A mostly helical surface that mixes acidic, basic and nonpolar side chains poses a problem of placement: a binder has to cover the nonpolar patches while accommodating the charges beside them. The target here was such a surface, on a phage-related protein from Xanthomonadales, and the binder was an antibody Fv. No binding measurements lie behind this account, and every structure and outcome is a prediction.

Target sequence: MTRESGLNDVHIDHIFAIELALEGLLPLLIDASPKRNEAIALLQTWAELETSKYEEIQLGELANTVLKRVHSMR

Starting design: VH: EVQLQQSGTVLARPGTSVKMSCKASGYDFTSYLTHWVKQRPGQGLEWIGSIFALLDLVNYKQKFKGKAKLTAVTSASTAYMEVNSLTNEDSAVYYCTRWDDETPEDYWGQGTLVTVSA VL: DIQMTQTTSSLSASLGDRVTIGCRASQDIDDNLNWYQQKPDGAVRLLIYYASELASGVPSRFSGSGSGTHFSLTISNLEQEDIGTYFCHQHYVGPSTFGSGTKLEIK

Here is the predicted structure of the unmutated complex.
């Protein structure tokens, strides 16, 4: 493995940490928000996007995770 | 009471366009997606796309890109769908609906029948 | 696209029967599966959301089960008003897709 591979692993770990933080924080913030319905609609827009782009697929997966967690808090 | 009132039956010729409407009442139209669904006679339901009027975000099923155009007039709480270059394959009932994974309720318009014939 | 398969296109049953309608997804959709009823006049109604949760105002004789790729809708104590076509619907991966439907008739 090159030094470049080691730096890529650190970036991947940071991306996972950011994703976990979003999945944990967003449901709580959305559930308490006066814009709860609009936030849910935006997440649904991301989830239903028909795409082959990796970043858009990941956005949809995050959206589905957050939507499920918001639902579970009811 | 939440309602989605759709425009009336359309008889159209091949090659023309039709624009149909879906008027929302009883809720804040800008707070929810409006979805459009196609049903050919004796067949199942097919999702066309959705519009989030607050942010002017539109999703299309790929086969309907360029075929259907979704718009909205927020001040009138009305969503529109235009279907162009009509063929017999476009003869269907078209529904607008507000569906929501979060709540135990969804709402469907009564449908707009479009018949395309020479 | 996620293909939703309802292998039974029509069922005929008697009043009071228990019927089960199946639906399969071409890939794992967790519990992101809804069931809809379309009446003969075309009116569409949500019955079940998140695979097993009963929608508002829907009689308790309707129930849903399953997760992943295999799902079922059960109607207990069939009534005349249950005539119609039943669709499964996934909203997990765009584009959202419907099953082909299962028509229920009462003999």
């Amino acid at each position: 493995m090159t030094r470049e591979s080691g730096l890529n692993d650190v970036h991947i770990d940071h991306i996972f940490a950011i994703e976990l933080a979003l999945e944990g924080l967003l449901p709580l913030l959305i559930d308490a928000s006066p814009k709860r319905n609009e936030a849910i609609a935006l997440l649904q827009t991301w989830a239903e996007l028909e795409t082959s782009k990796y970043e858009e697929i990941q956005l949809g997966e995050l959206a589905n995770t957050v939507l499920k967690r918001v639902h579970s808090m009811r | 009471e939440v309602q989605l009132q759709q425009s009336g039956t359309v008889l159209a010729r091949p090659g023309t366009s039709v624009k149909m409407s879906c008027k929302a009442s009883g809720y804040d139209f800008t707070s929810y997606l409006t979805h459009w669904v196609k049903q050919r006679p004796g067949q199942g339901l097919e999702w066309i796309g959705s519009i989030f009027a607050l942010l002017d975000l539109v999703n299309y099923k790929q086969k309907f890109k360029g075929k259907a155009k979704l718009t909205a007039v927020t001040s009138a709480s009305t969503a529109y769908m235009e279907v162009n270059s009509l063929t017999n394959e476009d003869s269907a009932v078209y529904y607008c609906t507000r569906w929501d994974d979060e709540t135990p309720e969804d709402y469907w318009g009564q449908g707009t029948l479009v018949t395309v014939s020479a | 696209d996620i293909q939703m398969t309802q292998t039974t296109s029509s069922l005929s049953a008697s009043l009071g029967d228990r019927v089960t309608i199946g639906c399969r997804a071409s890939q794992d959709i967790d519990d992101n599966l809804n069931w809809y009823q379309q009446k003969p006049d075309g009116a569409v109604r949500l019955l079940i959301y998140y695979a097993s949760e009963l929608a508002s105002g829907v009689p308790s004789r309707f129930s849903g089960s399953g997760s992943g790729t295999h799902f079922s809708l059960t109607i207990s104590n069939l009534e005349q008003e249950d005539i119609g076509t039943y669709f499964c619907h996934q909203h997990y991966v765009g584009p959202s897709t419907f099953g082909s439907g299962t028509k229920l008739e009462i003999k």

Numbering runs sequentially along each chain, with no antibody scheme, and binder residues are marked VH or VL. At the start, VH lay mainly along the target stretch from R36 to E50, while VL met the target from N64 to H71 and also near A47 and E50. Each design made one replacement in the baseline, the best design up to that point, and was compared with it.

## Design 1: VL position 31

With VL D31→Q, the modelled binder appeared to bind the target about as tightly. This CDR-L1 aspartate had formed a salt bridge with target K68, whereas glutamine found no lasting partner. Elsewhere, VL E53 gained a salt bridge with target R74, while VH W47 and S50 lost target E48 and VL Y49 lost target H71. The original bridge seemed dispensable, perhaps because VL D30 also paired with that lysine. The baseline stayed.

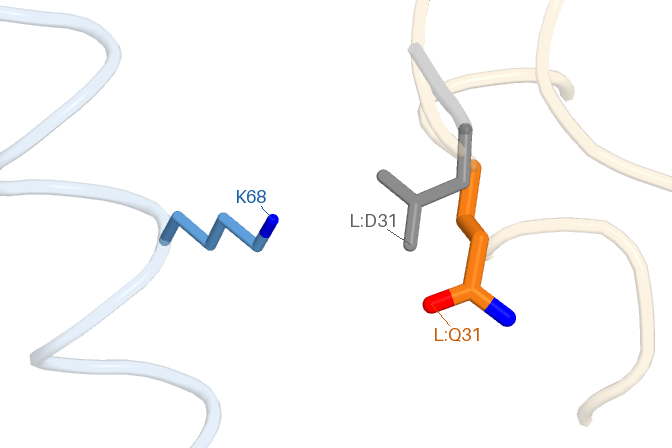
VL D31→Q near target K68, with the old side chain gray, the new one orange and target residues blue. Here and below, any dashes link polar atoms that lie close in one sampled model; only those that persist from model to model count as bonds in the text.

## Design 2: VH position 31

In silico, VH S31→R lowered affinity for the target. The CDR-H1 serine had rested against target E38 and hydrogen-bonded to it. Arginine formed a salt bridge there, and VH D28 no longer sat close to that like charge. Both changes looked favorable, so the contacts did not explain the result. Possibly a long, flexible side chain cost more to hold in place than serine. The replacement was dropped.

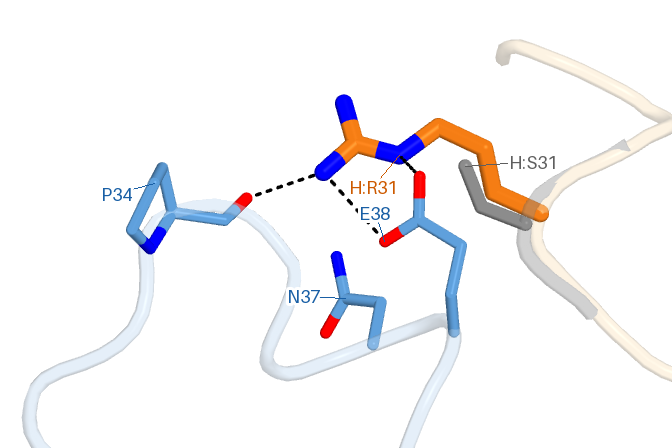
VH S31→R beside target P34, N37 and E38.

## Design 3: VH position 32

VH Y32→D probably impaired binding severely, by the computed comparison. The CDR-H1 tyrosine had both lain against target N37 and hydrogen-bonded to it. With aspartate, the complex could not be placed reliably. Losing the ring and adding an acid near target E38 may both have contributed. Tyrosine was retained.

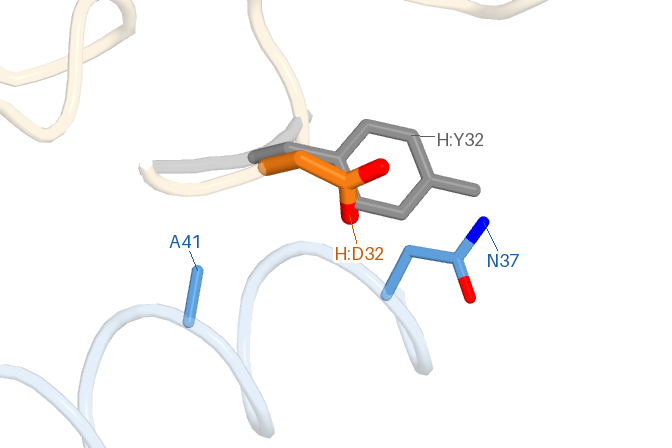
VH Y32→D with target N37 and A41.

## Design 4: VL position 30

With VL D30→E, the binder was predicted to hold the target about as tightly. Both acids formed a salt bridge from CDR-L1 to target K68. The flexible lysine could presumably accommodate the extra methylene, and the baseline was unchanged.

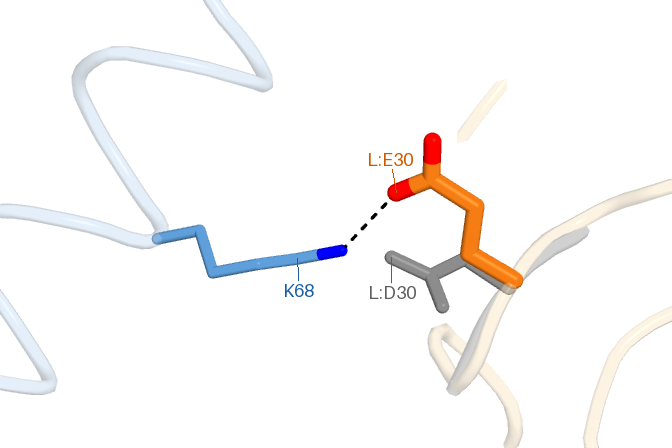
VL D30→E next to target K68.

## Design 5: VH position 59

In silico, VH N59→G sharply reduced affinity. The CDR-H2 asparagine had hydrogen-bonded to the backbone of target T45 and leaned against target L49. Glycine has no side chain for either role and may also have loosened the local structure. No trustworthy binding arrangement emerged, and asparagine stayed.

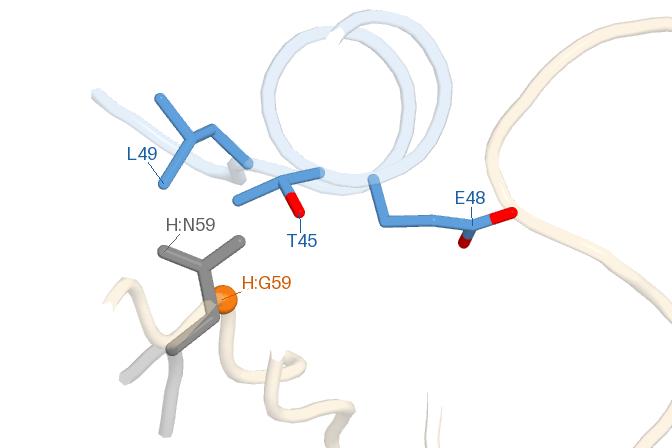
VH N59→G near target T45, E48 and L49.

## Design 6: VH position 59

VH N59→R probably weakened binding, according to the prediction. Arginine kept the hydrogen bond to the target T45 backbone and the contact with target L49, and added packing against T45. VH E102 also reached target R74. These gains left the decline unexplained, although a long, charged side chain may have fitted less comfortably than a compact amide. It was not kept.

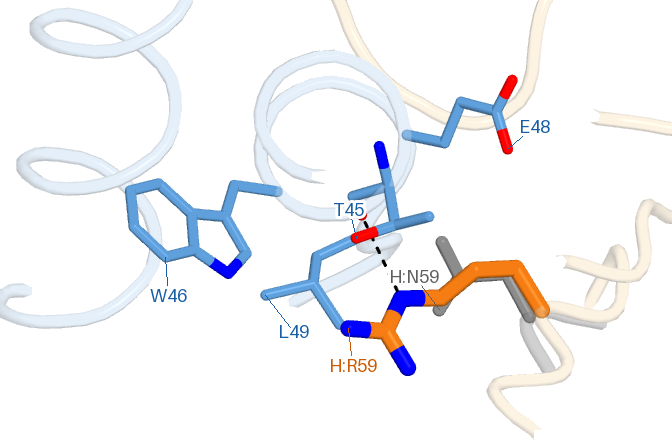
VH N59→R among target T45, W46, E48 and L49.

## Design 7: VL position 49

With VL Y49→F, the modelled binder appeared to bind just about as tightly. Either ring at this framework position lay against target H71, suggesting that the hydroxyl contributed little. The baseline kept tyrosine.

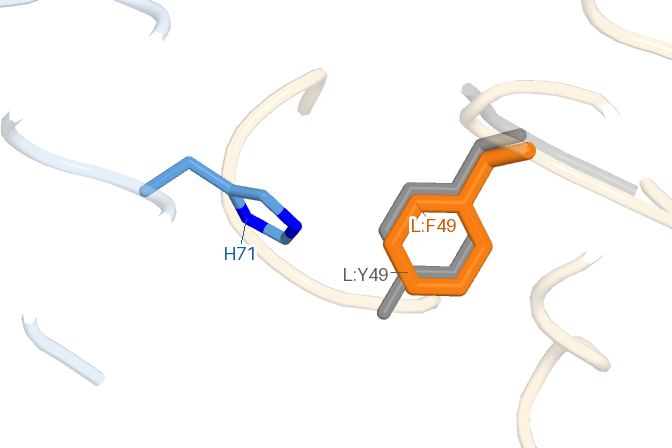
VL Y49→F beside target H71.

## Design 8: VH position 33

In silico, VH L33→P caused a large drop in affinity. The CDR-H1 leucine had covered target A41 and Q44, and with proline the binder had no dependable placement. Proline restricts the backbone and removes its NH donor, so it may have distorted the loop as well as giving up leucine's reach. It was discarded.

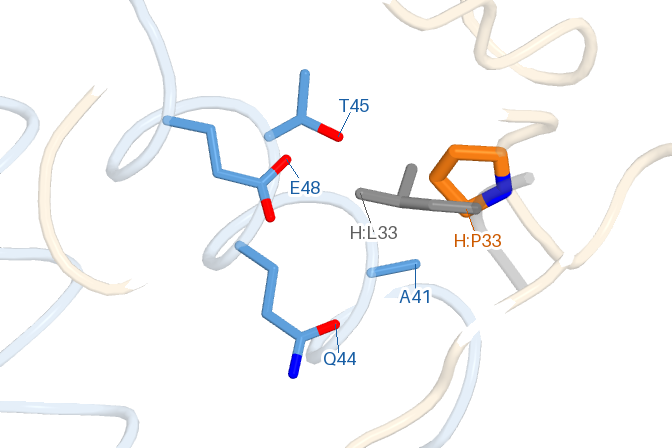
VH L33→P facing target A41, Q44, T45 and E48.

## Design 9: VH position 33

VH L33→N probably made little difference to predicted binding. Asparagine lost target Q44 but stayed against target A41, hydrogen-bonding to its backbone and to target T45. At target E48, packing and a hydrogen bond from VL H91 replaced the contacts of VH W47 and S50. A polar side chain of roughly leucine's shape could apparently compensate through hydrogen bonds. Leucine remained in the baseline.

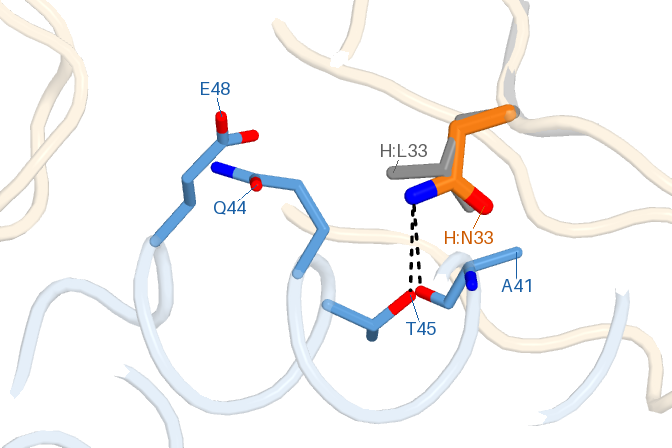
VH L33→N with target A41, Q44, T45 and E48.

## Design 10: VH position 33

With VH L33→A, the binder was expected to bind less tightly. Where leucine had covered target A41 and Q44, alanine only grazed A41 and T45. VH W47 and S50 again lost target E48, this time with no new contact in exchange. A methyl group seemed to offer neither leucine's reach nor asparagine's hydrogen bonds, and it was set aside.

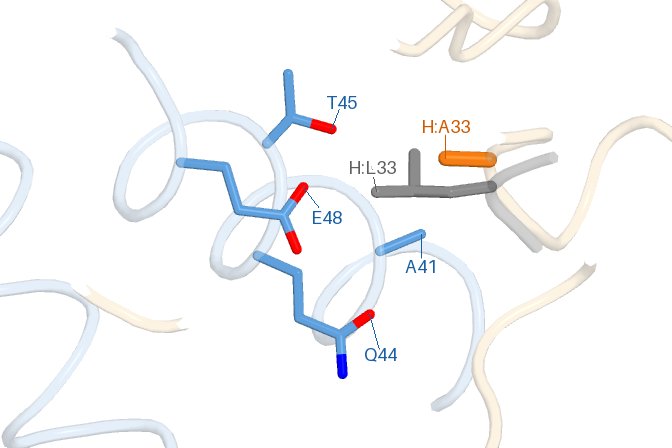
VH L33→A opposite target A41, Q44, T45 and E48.

## Design 11: VH position 101

In silico, VH D101→F raised affinity for the target. The CDR-H3 aspartate had made only glancing contact with target Q44 and H71, whereas phenylalanine settled against target Q44 and L67. The likely benefit was that a carboxylate, costly to shield from water without a partner, gave way to a ring that could cover nonpolar surface. This design became the baseline.

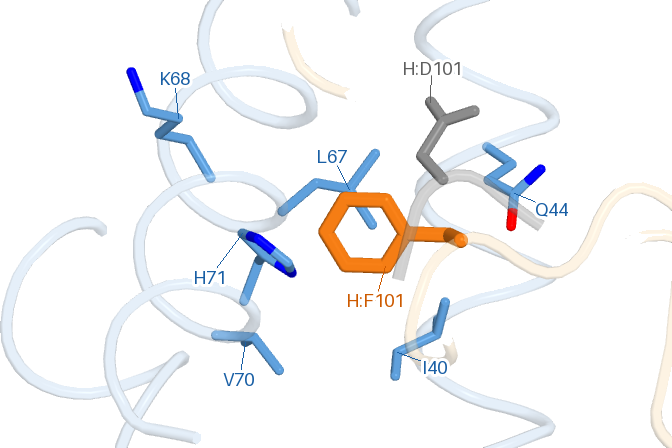
VH D101→F among target I40, Q44, L67, K68, V70 and H71.

## Design 12: VH position 59

VH N59→Y probably impaired binding greatly, as computed against the new baseline. Asparagine had still been hydrogen-bonding to the backbone of target T45, but with tyrosine the binding geometry became uncertain. The rigid ring may have been too bulky for the space. Asparagine was retained.

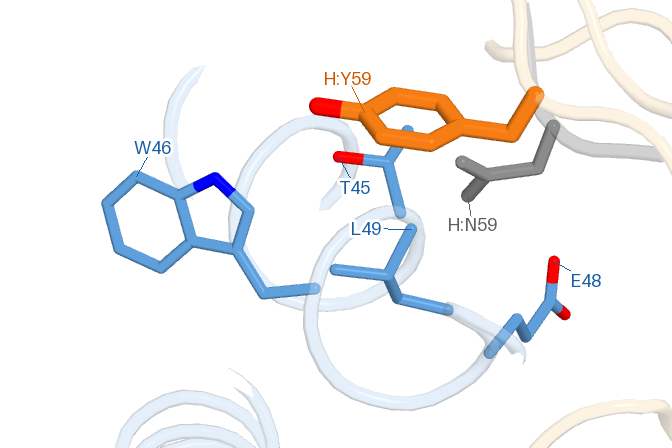
VH N59→Y near target T45, W46, E48 and L49.

## Design 13: VL position 93

With VL V93→R, the modelled binder appeared to bind the target more tightly. The CDR-L3 valine had only brushed target A47, while arginine reached target E61 and formed a salt bridge. VL Y92 stopped packing against target N64, evidently an affordable loss. Arginine probably helped here because it engaged a previously unused acid from a position that had contributed little. It joined VH F101 in the baseline.

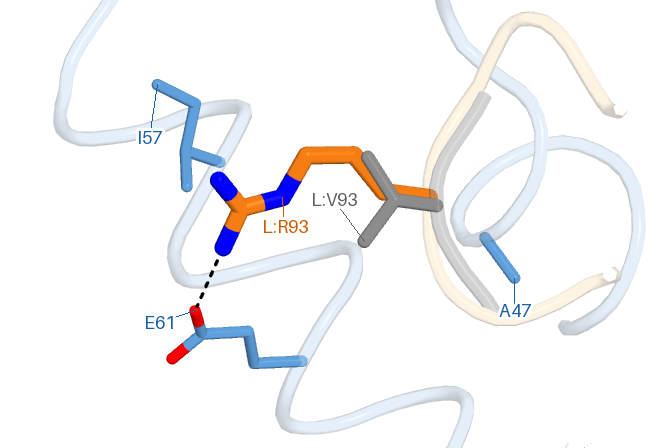
VL V93→R with target A47, I57 and E61.

## Design 14: VH position 28

In silico, VH D28→T left affinity about the same. The CDR-H1 aspartate had sat near the like charge of target E38, and threonine made no persistent contact. Removing that apparent repulsion achieved little, perhaps because water already screened it. The replacement was not carried forward.

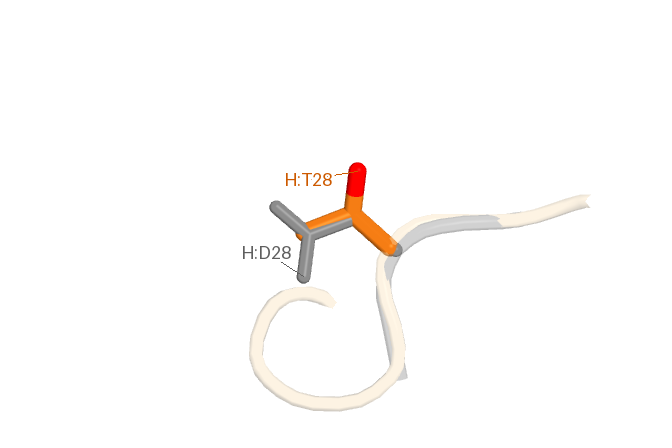
VH D28→T, with no target residue close enough to be drawn.

## Design 15: VL position 31

VL D31→E probably had no real effect on computed binding. Despite keeping the charge, glutamate traded the salt bridge with target K68 for a marginal contact, while VL Y92 regained its packing against target N64. As with glutamine, the result suggested that this bridge mattered little. Aspartate stayed.

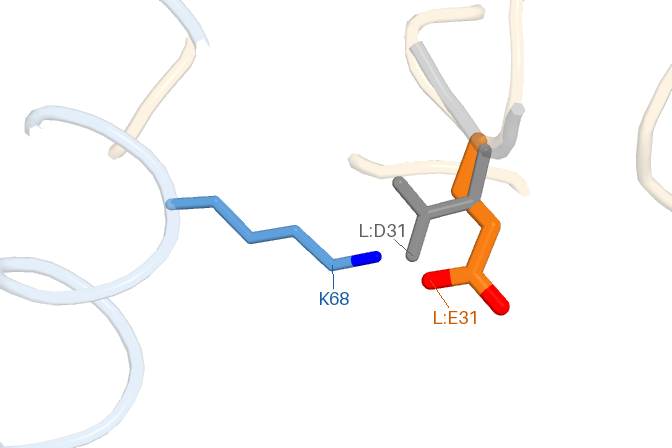
VL D31→E next to target K68.

## Design 16: VH position 33

With VH L33→T, the binder was predicted to bind less tightly. In this baseline leucine spanned target A41, Q44 and T45, of which threonine kept only A41. A new contact between VH L55 and target L42 did not make up the difference. Threonine was probably too short to match leucine's coverage or asparagine's hydrogen bonds, and it was dropped.

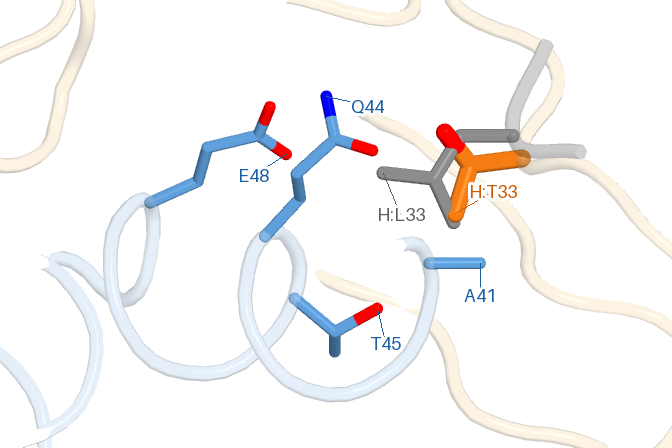
VH L33→T facing target A41, Q44, T45 and E48.

## Design 17: VL position 92

In silico, VL Y92→F did not appreciably alter affinity. This CDR-L3 residue hydrogen-bonded to target N64 through its own backbone, so phenylalanine preserved the interaction without a hydroxyl. The baseline stood.

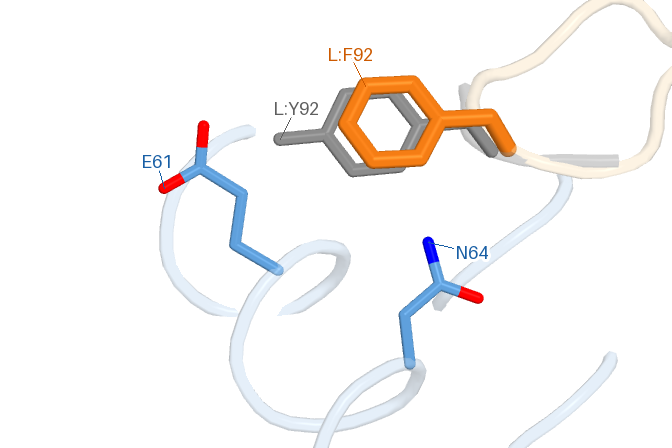
VL Y92→F beside target E61 and N64.

## Design 18: VH position 59

VH N59→H probably impaired binding, on the modelled evidence. Histidine preserved the hydrogen bond to the target T45 backbone and the contact with target L49, and also pressed against target T45 and E48. As with arginine, added contact accompanied a poorer outcome, so the contacts gave no explanation. Asparagine's particular size and geometry may have suited the position best, and it remained.

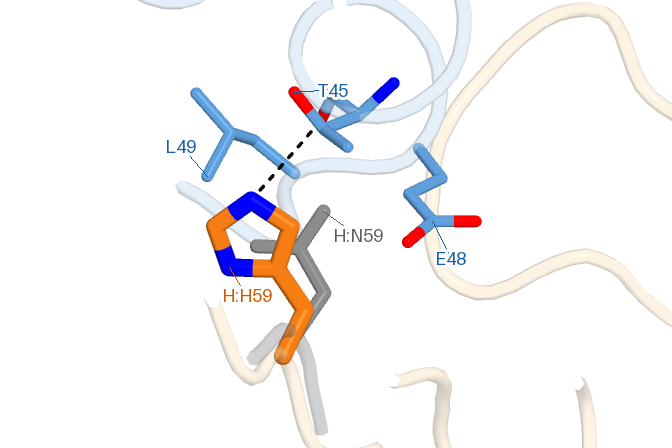
VH N59→H near target T45, E48 and L49.

## The final design

The best design overall was design 13, carrying VH D101→F and VL V93→R. It was predicted to bind far better than the start, with moderate confidence in the interface. In its final model, VH F101 lay against target Q44, although the L67 contact was no longer seen, and VL R93 paired with target E61.

Final design: VH: EVQLQQSGTVLARPGTSVKMSCKASGYDFTSYLTHWVKQRPGQGLEWIGSIFALLDLVNYKQKFKGKAKLTAVTSASTAYMEVNSLTNEDSAVYYCTRWDFETPEDYWGQGTLVTVSA VL: DIQMTQTTSSLSASLGDRVTIGCRASQDIDDNLNWYQQKPDGAVRLLIYYASELASGVPSRFSGSGSGTHFSLTISNLEQEDIGTYFCHQHYRGPSTFGSGTKLEIK

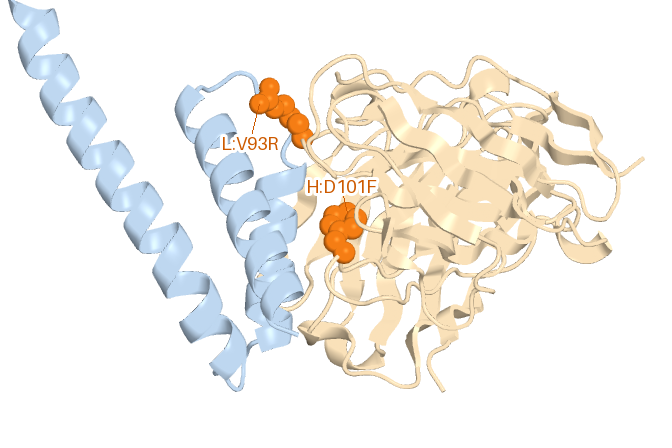
The final complex, with the target pale blue, the binder pale orange and the side chains that differ from the start as orange spheres.

## What the predictions favored

The predictions favored a well-fitted VH surface along target N37 to L49. That meant tyrosine at VH 32 against N37, serine rather than arginine at VH 31 against E38, and asparagine at VH 59 against the T45 backbone. VH 33 needed enough reach to engage the target around A41, through leucine's packing or asparagine's hydrogen bonds. Both gains came at positions that had scarcely engaged the target: an aromatic ring at VH 101 beside Q44, and arginine at VL 93 reaching E61.

VL 30, 31, 49 and 92 tolerated the modest replacements tried, as did VH 28. Other contacts, including VH F52 across target E38 to T45 and the salt bridge from VH E102 to target R36, were never tested by replacement.

The predictions argued against aspartate at VH 32, against proline, alanine or threonine at VH 33, and against all the smaller and larger residues tried at VH 59. Extra contacts or a new salt bridge were no guarantee of better predicted binding where the original side chain already fitted.